# Refining a minibinder against an OmpH family protein

The surface covered by this binder was a long, mostly helical stretch of an OmpH family outer membrane protein from a Gammaproteobacteria bacterium, where hydrophobic patches lay among many charged side chains. A 70-residue minibinder rested two helices against it.

Target sequence: MKRFTIFTLFLVSAGFAWSPSAAAQEIKIGFVNIVRVMEQAPQAEAAREALEQEFSGRDASLTTGRDSIIELERKLRTEAEIMSAEQREDLERDIASRKLDFNRDREELQEDFNIRRNEELSDLQRVVYEVIVEVAKSEDYDLMVTERVLYASERIDITDTILERLQDI

Starting binder sequence: MRRISPEDGMQLFRAEMNRIINEHQRPYVERESAKVRAAAGDSPDAGDPDYQAFDALRINIRFPRNLLRP

This is the structural model for those sequences.
């Protein structure tokens, strides 16, 4: 007795793994709002406080000096008729001398403030840039942009992440 | 093709921050200077260039606080 076995042809299902290769080609872009960083970074607050503490005394001294000159000028305008020529000339000379000292001290304050402000700003720029780059590298960003954009969605805005990192150093 | 080096990136960032600060500083100094002149009115001291320079310096000292705070 011969038995014939019918072979059923099975379709070979090759397991095709669906590759998410499109995800591997995506570009990760971050946006940082520099105005918000400058407004809210603790290092920016520290810089403002340092400059205020450093210059408040010299600002007050110049204000007092100006007010004294103004009062002497008022005296010259309102009491000249009751002064001798010698008294008036002495007052005029005193006013001129005080104005010279005021302008010298103002120029020195301006120069010293500019130097210190630029130092604080330079340090702030360095710290913020380093944090931006550190976050960009650790979170695999391909591009970081900050200004001169027409639109940035909330999804790409990492300003809060930068501020949080700045608070932890 | 030239990539942005760390030195180039820092220089670009510094330039952008300086631009932003200067753009906010100019209108702030102008507004505060106008308030000081208005408060002085017709005072003989209102037109003195040396006092105007001092007022501008005082306003500039305060500007870092305003730019770095809302």
């Amino acid at each position: 007795m011969k038995r014939f076995t019918i072979f059923t042809l099975f379709l070979v299902s090759a397991g095709f793994a669906w590759s998410p290769s499109a995800a591997a080609q995506e570009i990760k872009i971050g946006f940082v709002n520099i105005v918000r960083v400058m407004e809210q970074a603790p290092q920016a607050e520290a810089a403002r406080e340092a400059l205020e503490q450093e210059f408040s005394g010299r600002d007050a001294s110049l204000t007092t000096g100006r007010d004294s000159i103004i009062e002497l000028e008022r005296k010259l305008r309102t009491e000249a008729e009751i002064m001798s020529a010698e008294q008036r000339e002495d007052l005029e000379r005193d006013i001129a001398s005080r104005k010279l000292d005021f302008n010298r001290d103002r120029e020195e304050l301006q120069e010293d403030f500019n130097i210190r402000r630029n130092e604080e700003l330079s340090d702030l720029q360095r710290v913020v840039y380093e944090v931006i780059v550190e976050v960009a590298k650790s979170e695999d960003y391909d591009l970081m942009v900050t200004e001169r954009v027409l639109y940035a969605s909330e999804r790409i805005d990492i300003t809060d992440t930068i501020l949080e990192r700045l608070q932890d150093i | 093709m030239r990539r942005i080096s760390p030195e180039d990136g820092m220089q670009l960032f510094r330039a952008e921050m300086n631009r932003i600060i200067n753009e906010h500083q100019r209108p702030y100094v102008e507004r505060e200077s106008a308030k000081v002149r208005a408060a002085a009115g017709d005072s003989p001291d209102a037109g003195d260039p040396d006092y105007q320079a001092f007022d501008a310096l005082r306003i500039n000292i305060r500007f870092p606080r305003n730019l770095l705070r809302p």

Binder helix 1 lay by target residues I34, M38, Q125 and Y129, while helix 2 ran past the target's R66, F102, L109 and F113. All structures and outcomes here are model predictions, and experiments might tell a different story. Each candidate carried one or two replacements in the binder and was compared with the running best, initially the starting design.

## Candidate 1: P44->V

P44->V left predicted binding about the same. This loop proline had rested against the target's R77, whereas valine found no lasting partner. The contact seemed dispensable, and the running best stayed as it was.

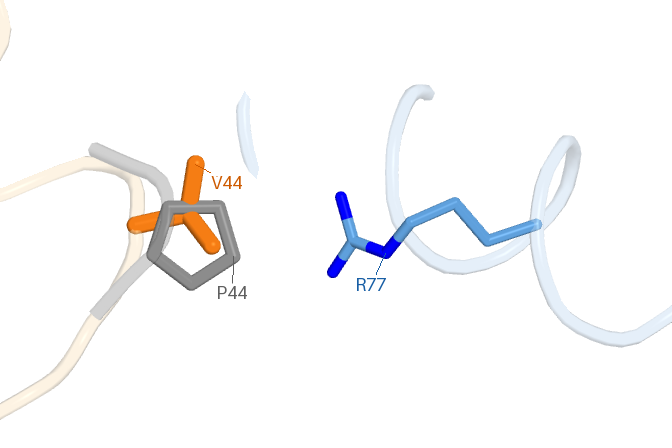
P44->V beside target R77, with the old side chain in gray, the new one in orange and target residues in blue. Dashes in these pictures mark polar contacts in a single prediction; only those that persist from model to model count as bonds in the text.

## Candidate 2: F13->Q and D55->E

With F13->Q and D55->E together, predicted binding was far weaker, and the binder could no longer be placed reliably. In helix 1, F13 had nestled among the target's I34, Q125, V128, Y129 and I132, a largely hydrophobic pocket ill suited to a polar amide. In helix 2, D55 had formed a salt bridge with target R66, and glutamate kept the charge on a longer side chain. Losing the ring was the likelier cause, but this pair could not separate the effects. Both were discarded.

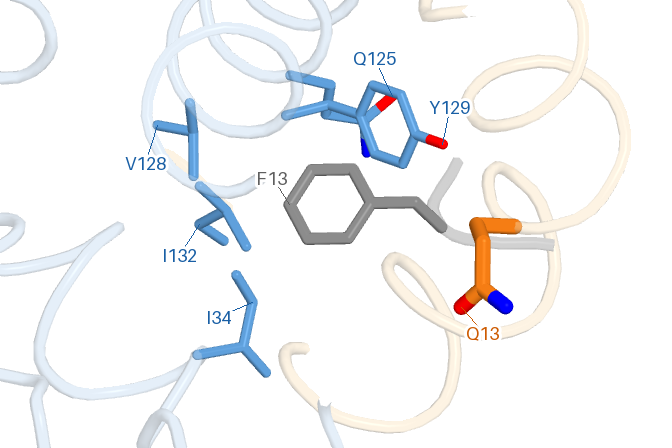
F13->Q among target I34, Q125, V128, Y129 and I132.

## Candidate 3: L67->P

The modelled interface was essentially unchanged by L67->P. This leucine, in the binder's tail, had only grazed target M38 and E39, and proline made no persistent contact. There was apparently little to lose, and the replacement was not kept.

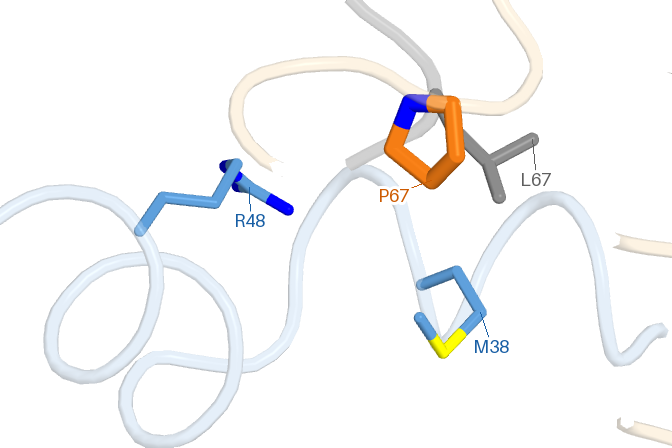
L67->P near target M38 and R48.

## Candidate 4: P70->N

P70->N came out level in the prediction. The terminal proline had brushed target E39, and asparagine held no stable contact. Elsewhere, the backbone of binder P64 gained a hydrogen bond to target R48 and binder L68 met target V35, but these brought no evident benefit. The starting design remained the running best.

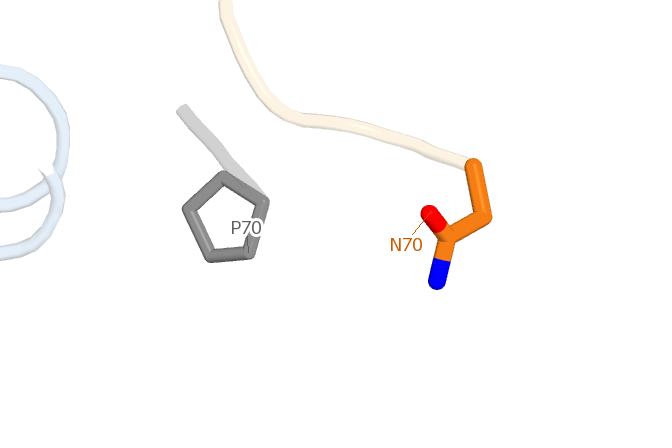
P70->N with the old binder overlaid on the new pose and no target residue near enough to draw.

## Candidate 5: R14->N and D50->N

Combining R14->N with D50->N gave neither a predicted gain nor a loss. In helix 1, R14 had hydrogen-bonded to target S122 and Q125, while the shorter asparagine merely touched Q125. In helix 2, N50 stayed against target N103 without the hydrogen bond that D50 had made. These bonds may have been worth little, since water competes for exposed polar groups. Neither replacement was carried forward.

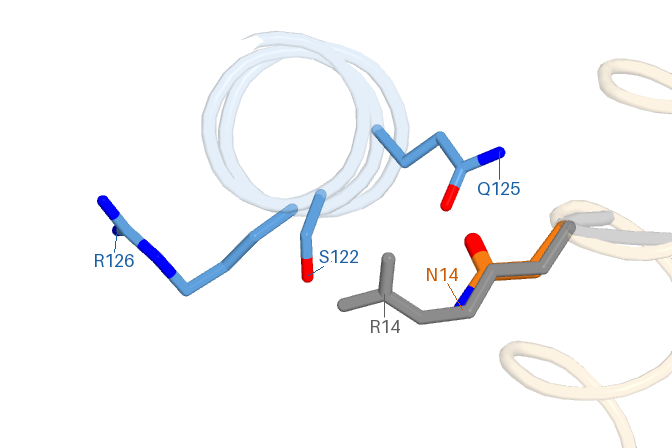
R14->N beside target S122, Q125 and R126.

## Candidate 6: L57->D

L57->D caused a large predicted loss, leaving no trustworthy binding pose. From the middle of helix 2, leucine had pressed against target L109 and Q110. Aspartate removed that hydrophobic surface and introduced a charge that would be costly to bury, and either change could have been responsible. Leucine stayed.

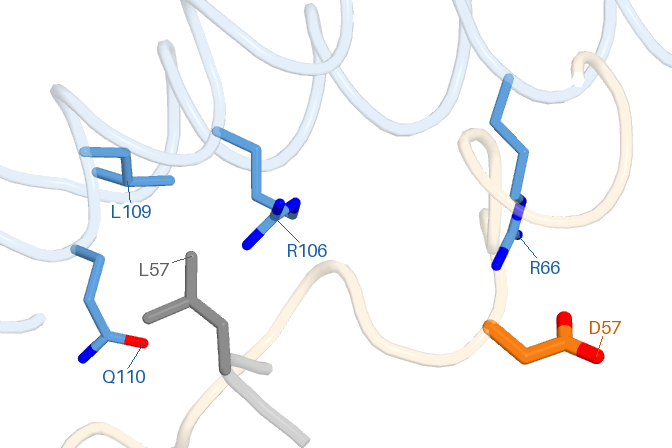
L57->D overlaid on the earlier design's pose, near target R66, R106, L109 and Q110.

## Candidate 7: N60->L

With N60->L, the design was expected to be a stronger binder. The helix 2 asparagine had scarcely reached target F113, whereas leucine settled against its ring. Binder R65 also gained a salt bridge with target E45, binder L68 met target V35, and binder E16 no longer sat close to the like-charged target E147. A nonpolar, helix-favoring residue beside an aromatic ring plausibly explained the gain. This became the running best.

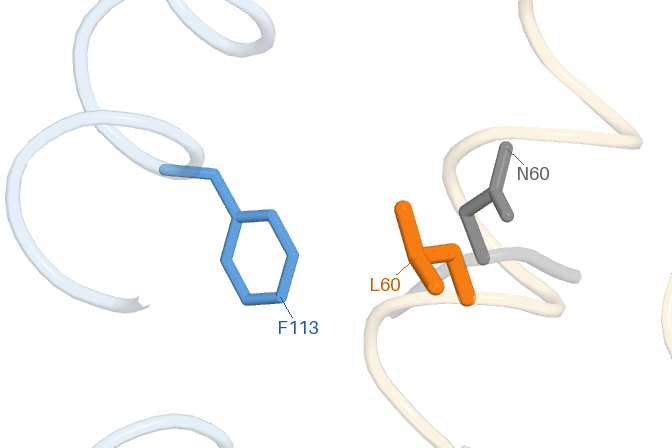
N60->L next to target F113.

## Candidate 8: F13->N

F13->N came out far behind in the prediction. Asparagine made no lasting contact in the pocket around target I34, V128 and I132, and the neighboring binder R14 lost its hydrogen bonds to target Q125 and the S122 backbone. This time position 13 changed alone, supporting the inference that the pocket needed a large hydrophobic side chain. F13 was retained.

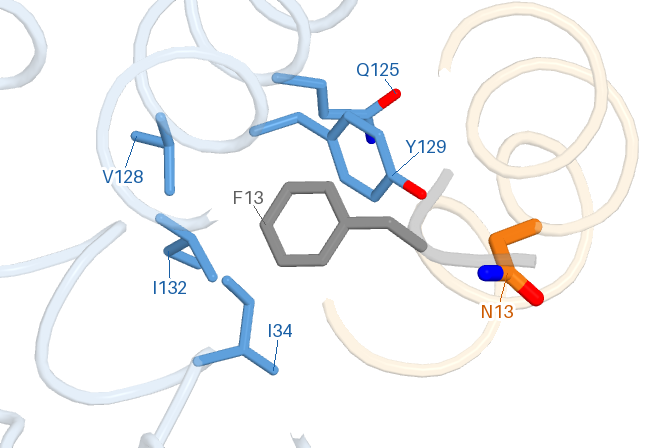
F13->N among target I34, Q125, V128, Y129 and I132.

## Candidate 9: L57->A

The modelled interface deteriorated sharply with L57->A. Alanine did not maintain leucine's contacts with target L109 and Q110. Binder L60 also left target F113, and binder R65 lost its salt bridge with target E45. Because alanine is uncharged and suits helices, missing bulk seemed enough to do the damage. The candidate was dropped.

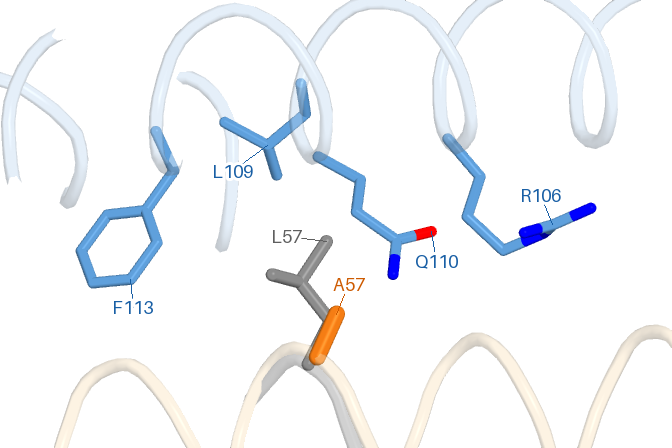
L57->A facing target R106, L109, Q110 and F113.

## Candidate 10: R62->H and R65->M

Predicted binding was stronger with R62->H and R65->M, both late in helix 2. R62 had formed a salt bridge with target D59, and histidine instead hydrogen-bonded to both D59 and E52. R65 had paired with target E45 but lay close to the positive target R48, whereas methionine lay against R48 and target L121. Binder N66 also gained a backbone hydrogen bond with target E39, while binder L60 lost touch with target F113.

Relief of charge repulsion and added nonpolar contact may have helped, though neither replacement was tested alone. Both joined N60->L in the running best.

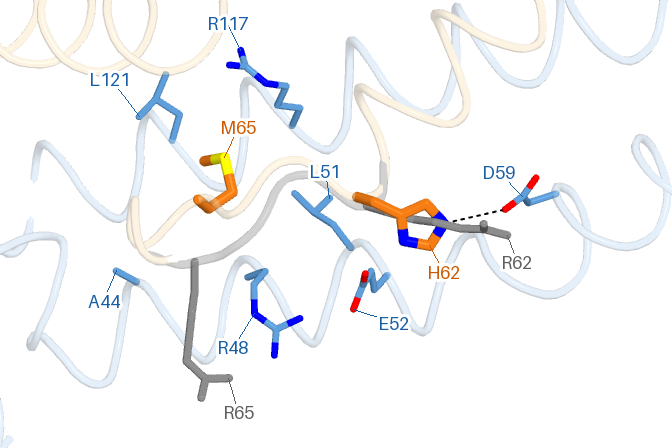
R65->M and R62->H with the old binder overlaid on the new pose, near target R48, E52, D59 and L121.

## Candidate 11: I61->F

I61->F brought a predicted loss. In helix 2, isoleucine had sat against target F55 and F113. Phenylalanine kept F113 and reached target L109 and D59, but gave up F55. The larger, flat ring probably fitted this space less well, so I61 stayed.

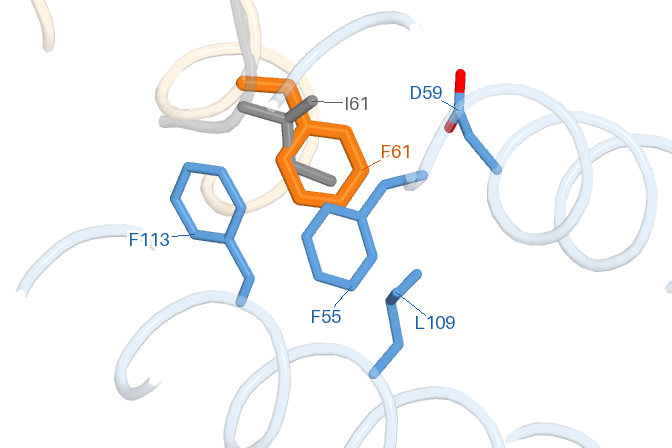
I61->F among target F55, D59, L109 and F113.

## Candidate 12: P6->E

P6->E made no appreciable difference to predicted binding. At the start of helix 1, proline had only skimmed target Y129. Glutamate added a salt bridge with target K137 and a hydrogen bond from its backbone to Y129. At the interface's edge, such bonds may have done little more than replace bonds to water. The running best was unchanged.

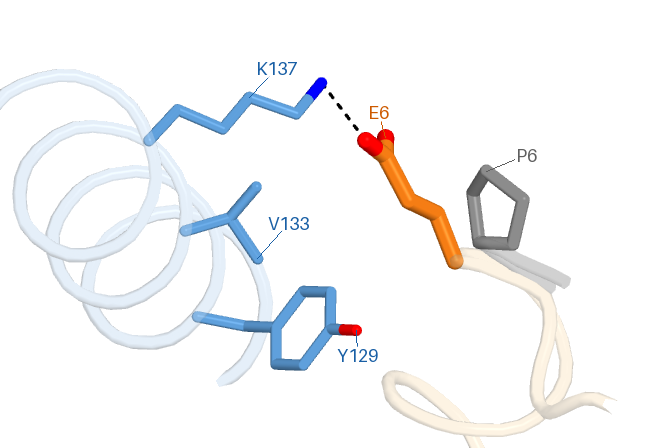
P6->E near target Y129, V133 and K137.

## Candidate 13: L68->F

The candidate carrying L68->F was expected to be a weaker binder. In the tail, leucine had touched target E39, and phenylalanine added target V35, while binder L60 returned to target F113. However, binder N66 lost its hydrogen bonds to target E45 and the E39 backbone, along with its contact with target A44. Accommodating the ring may have displaced the tail at a net cost, and L68 was kept.

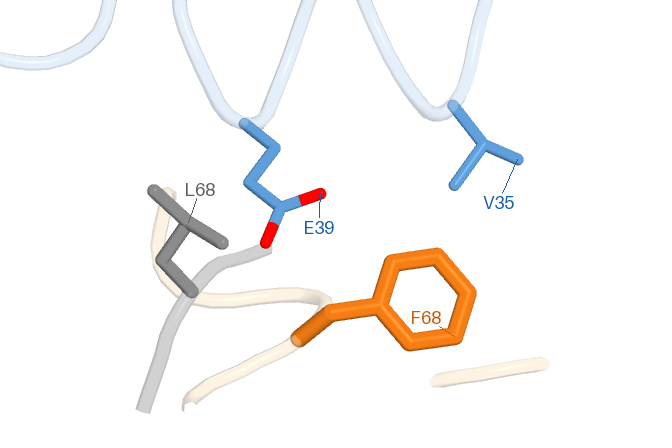
L68->F beside target V35 and E39.

## Candidate 14: R14->M and N66->Q

Together, R14->M and N66->Q came out behind in the prediction. Methionine touched target S122 and R126 but could not reproduce arginine's hydrogen bonds to S122 and Q125. At the end of helix 2, glutamine still hydrogen-bonded to target E39, but the backbone-to-backbone bond was gone, as were the contacts with target A44 and E45. Binder I20 also left target I34.

Candidate 5 had tolerated losing R14, which cast suspicion on position 66 without isolating it. Neither replacement was adopted.

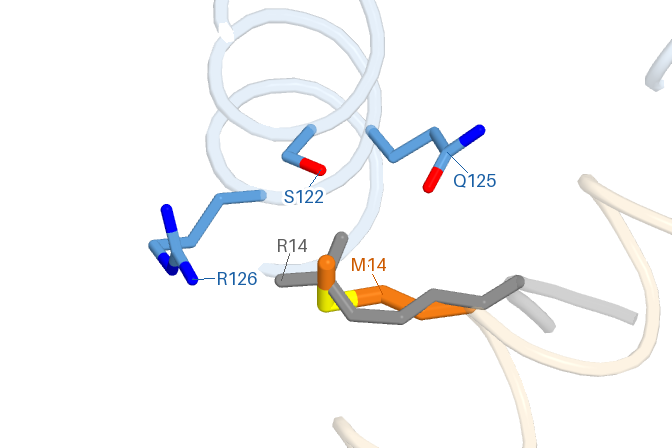
R14->M beside target S122, Q125 and R126.

## Candidate 15: L57->F

Predicted binding was much weaker after L57->F. In the running best, leucine contacted target L109, Q110 and F113. Phenylalanine kept L109 and Q110 but lost F113, and binder A53 left target R106, while binder Y51 gained a hydrogen bond to target E73. These modest shifts did not fully explain so large a loss. Taken with aspartate and alanine, the result suggested that the site needed leucine's shape as well as its hydrophobicity. L57 remained.

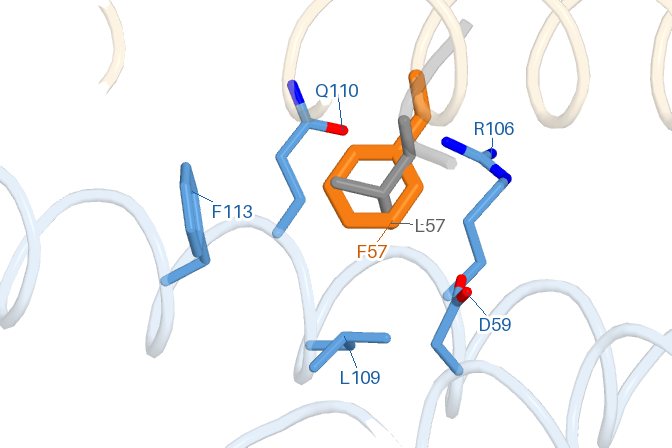
L57->F among target D59, R106, L109, Q110 and F113.

## Candidate 16: F54->K

F54->K produced a large predicted loss. This helix 2 ring had been surrounded by target L62, T63, R66, F102 and R106, and lysine held on to none of them. The pose shifted, separating binder D50 from target N103 and binder Y51 from target F102. Lysine probably both failed to fill the site and was repelled by the target's arginines. It was rejected.

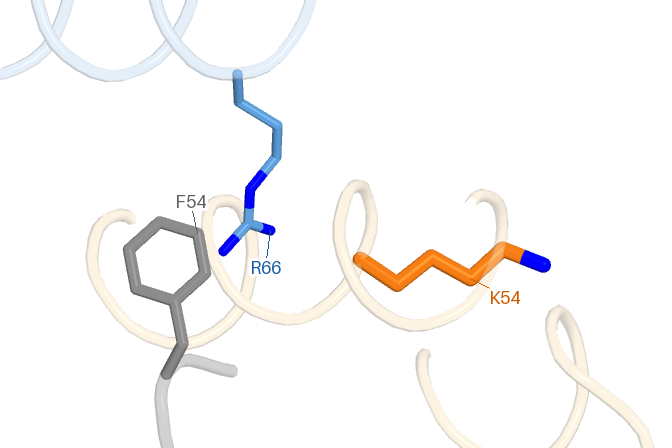
F54->K near target R66, with the old binder overlaid on the new pose.

## Candidate 17: P64->W

The modelled interface improved with P64->W. Late in helix 2, proline had made only glancing contact with target R48, whereas tryptophan spread across target F113, R117 and L121. Binder M65 moved from L121 to target L51 and E52, binder I21 also left L121, and binder Q25 lost its hydrogen bond to R117. The broad indole ring probably covered this patch well enough to outweigh those losses, and removing proline may also have steadied the helix. The replacement was kept.

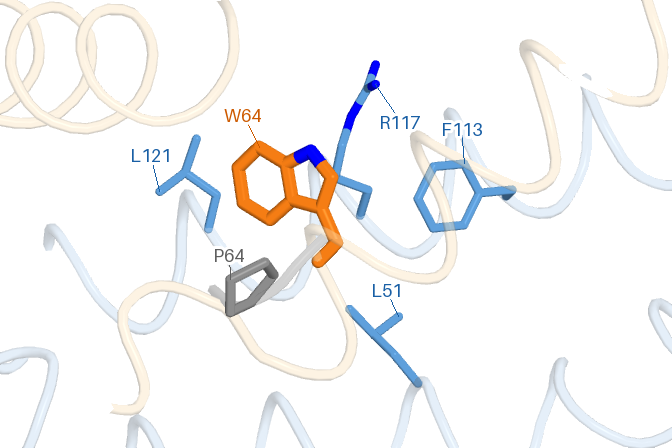
P64->W by target L51, F113, R117 and L121, with the old binder overlaid on the new pose.

## The resulting design

The overall best was candidate 17, which combined N60->L, R62->H, P64->W and R65->M, all in helix 2. Its predicted binding was far stronger than that of the starting design, and its interface was modelled with confidence.

Final binder sequence: MRRISPEDGMQLFRAEMNRIINEHQRPYVERESAKVRAAAGDSPDAGDPDYQAFDALRILIHFWMNLLRP

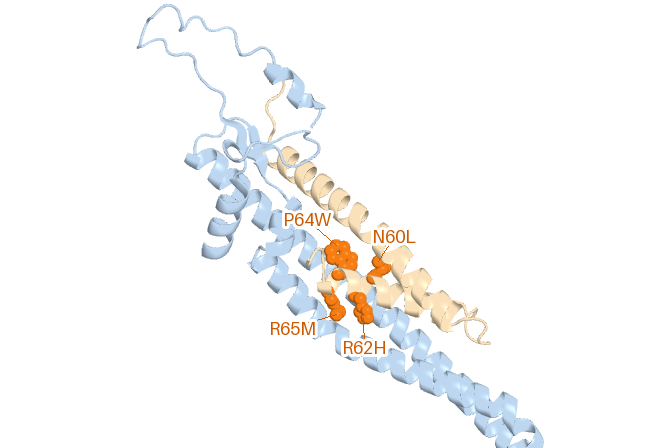
The whole final complex, with the target in pale blue, the binder in pale orange and side chains that differ from the start as orange spheres.

## What this target wants from a binder

The predictions favored hydrophobic anchors matched to their sites. These were binder F13 in the pocket around target I34, V128 and I132, binder F54 between target L62 and F102, and binder L57 against target L109 and Q110. Polar or charged replacements at these positions appeared only in candidates with large predicted losses, and position 57 accepted neither a smaller side chain nor an aromatic one.

Late in helix 2, the predictions favored a broad aromatic residue at binder position 64, covering target F113, R117 and L121, with isoleucine preferred to phenylalanine at 61. Leucine was favored at 60, although its contact with target F113 did not persist. Histidine at 62 and methionine at 65 were favored as a pair over two arginines, and they ended up facing target D59 and target L51 and E52, respectively.

An added salt bridge at the rim brought no predicted gain, and binder positions 44, 67 and 70 tolerated the changes tried. The predictions argued against disturbing the anchors, placing larger rings at binder positions 57, 61 or 68, and possibly loosening binder N66 from the target.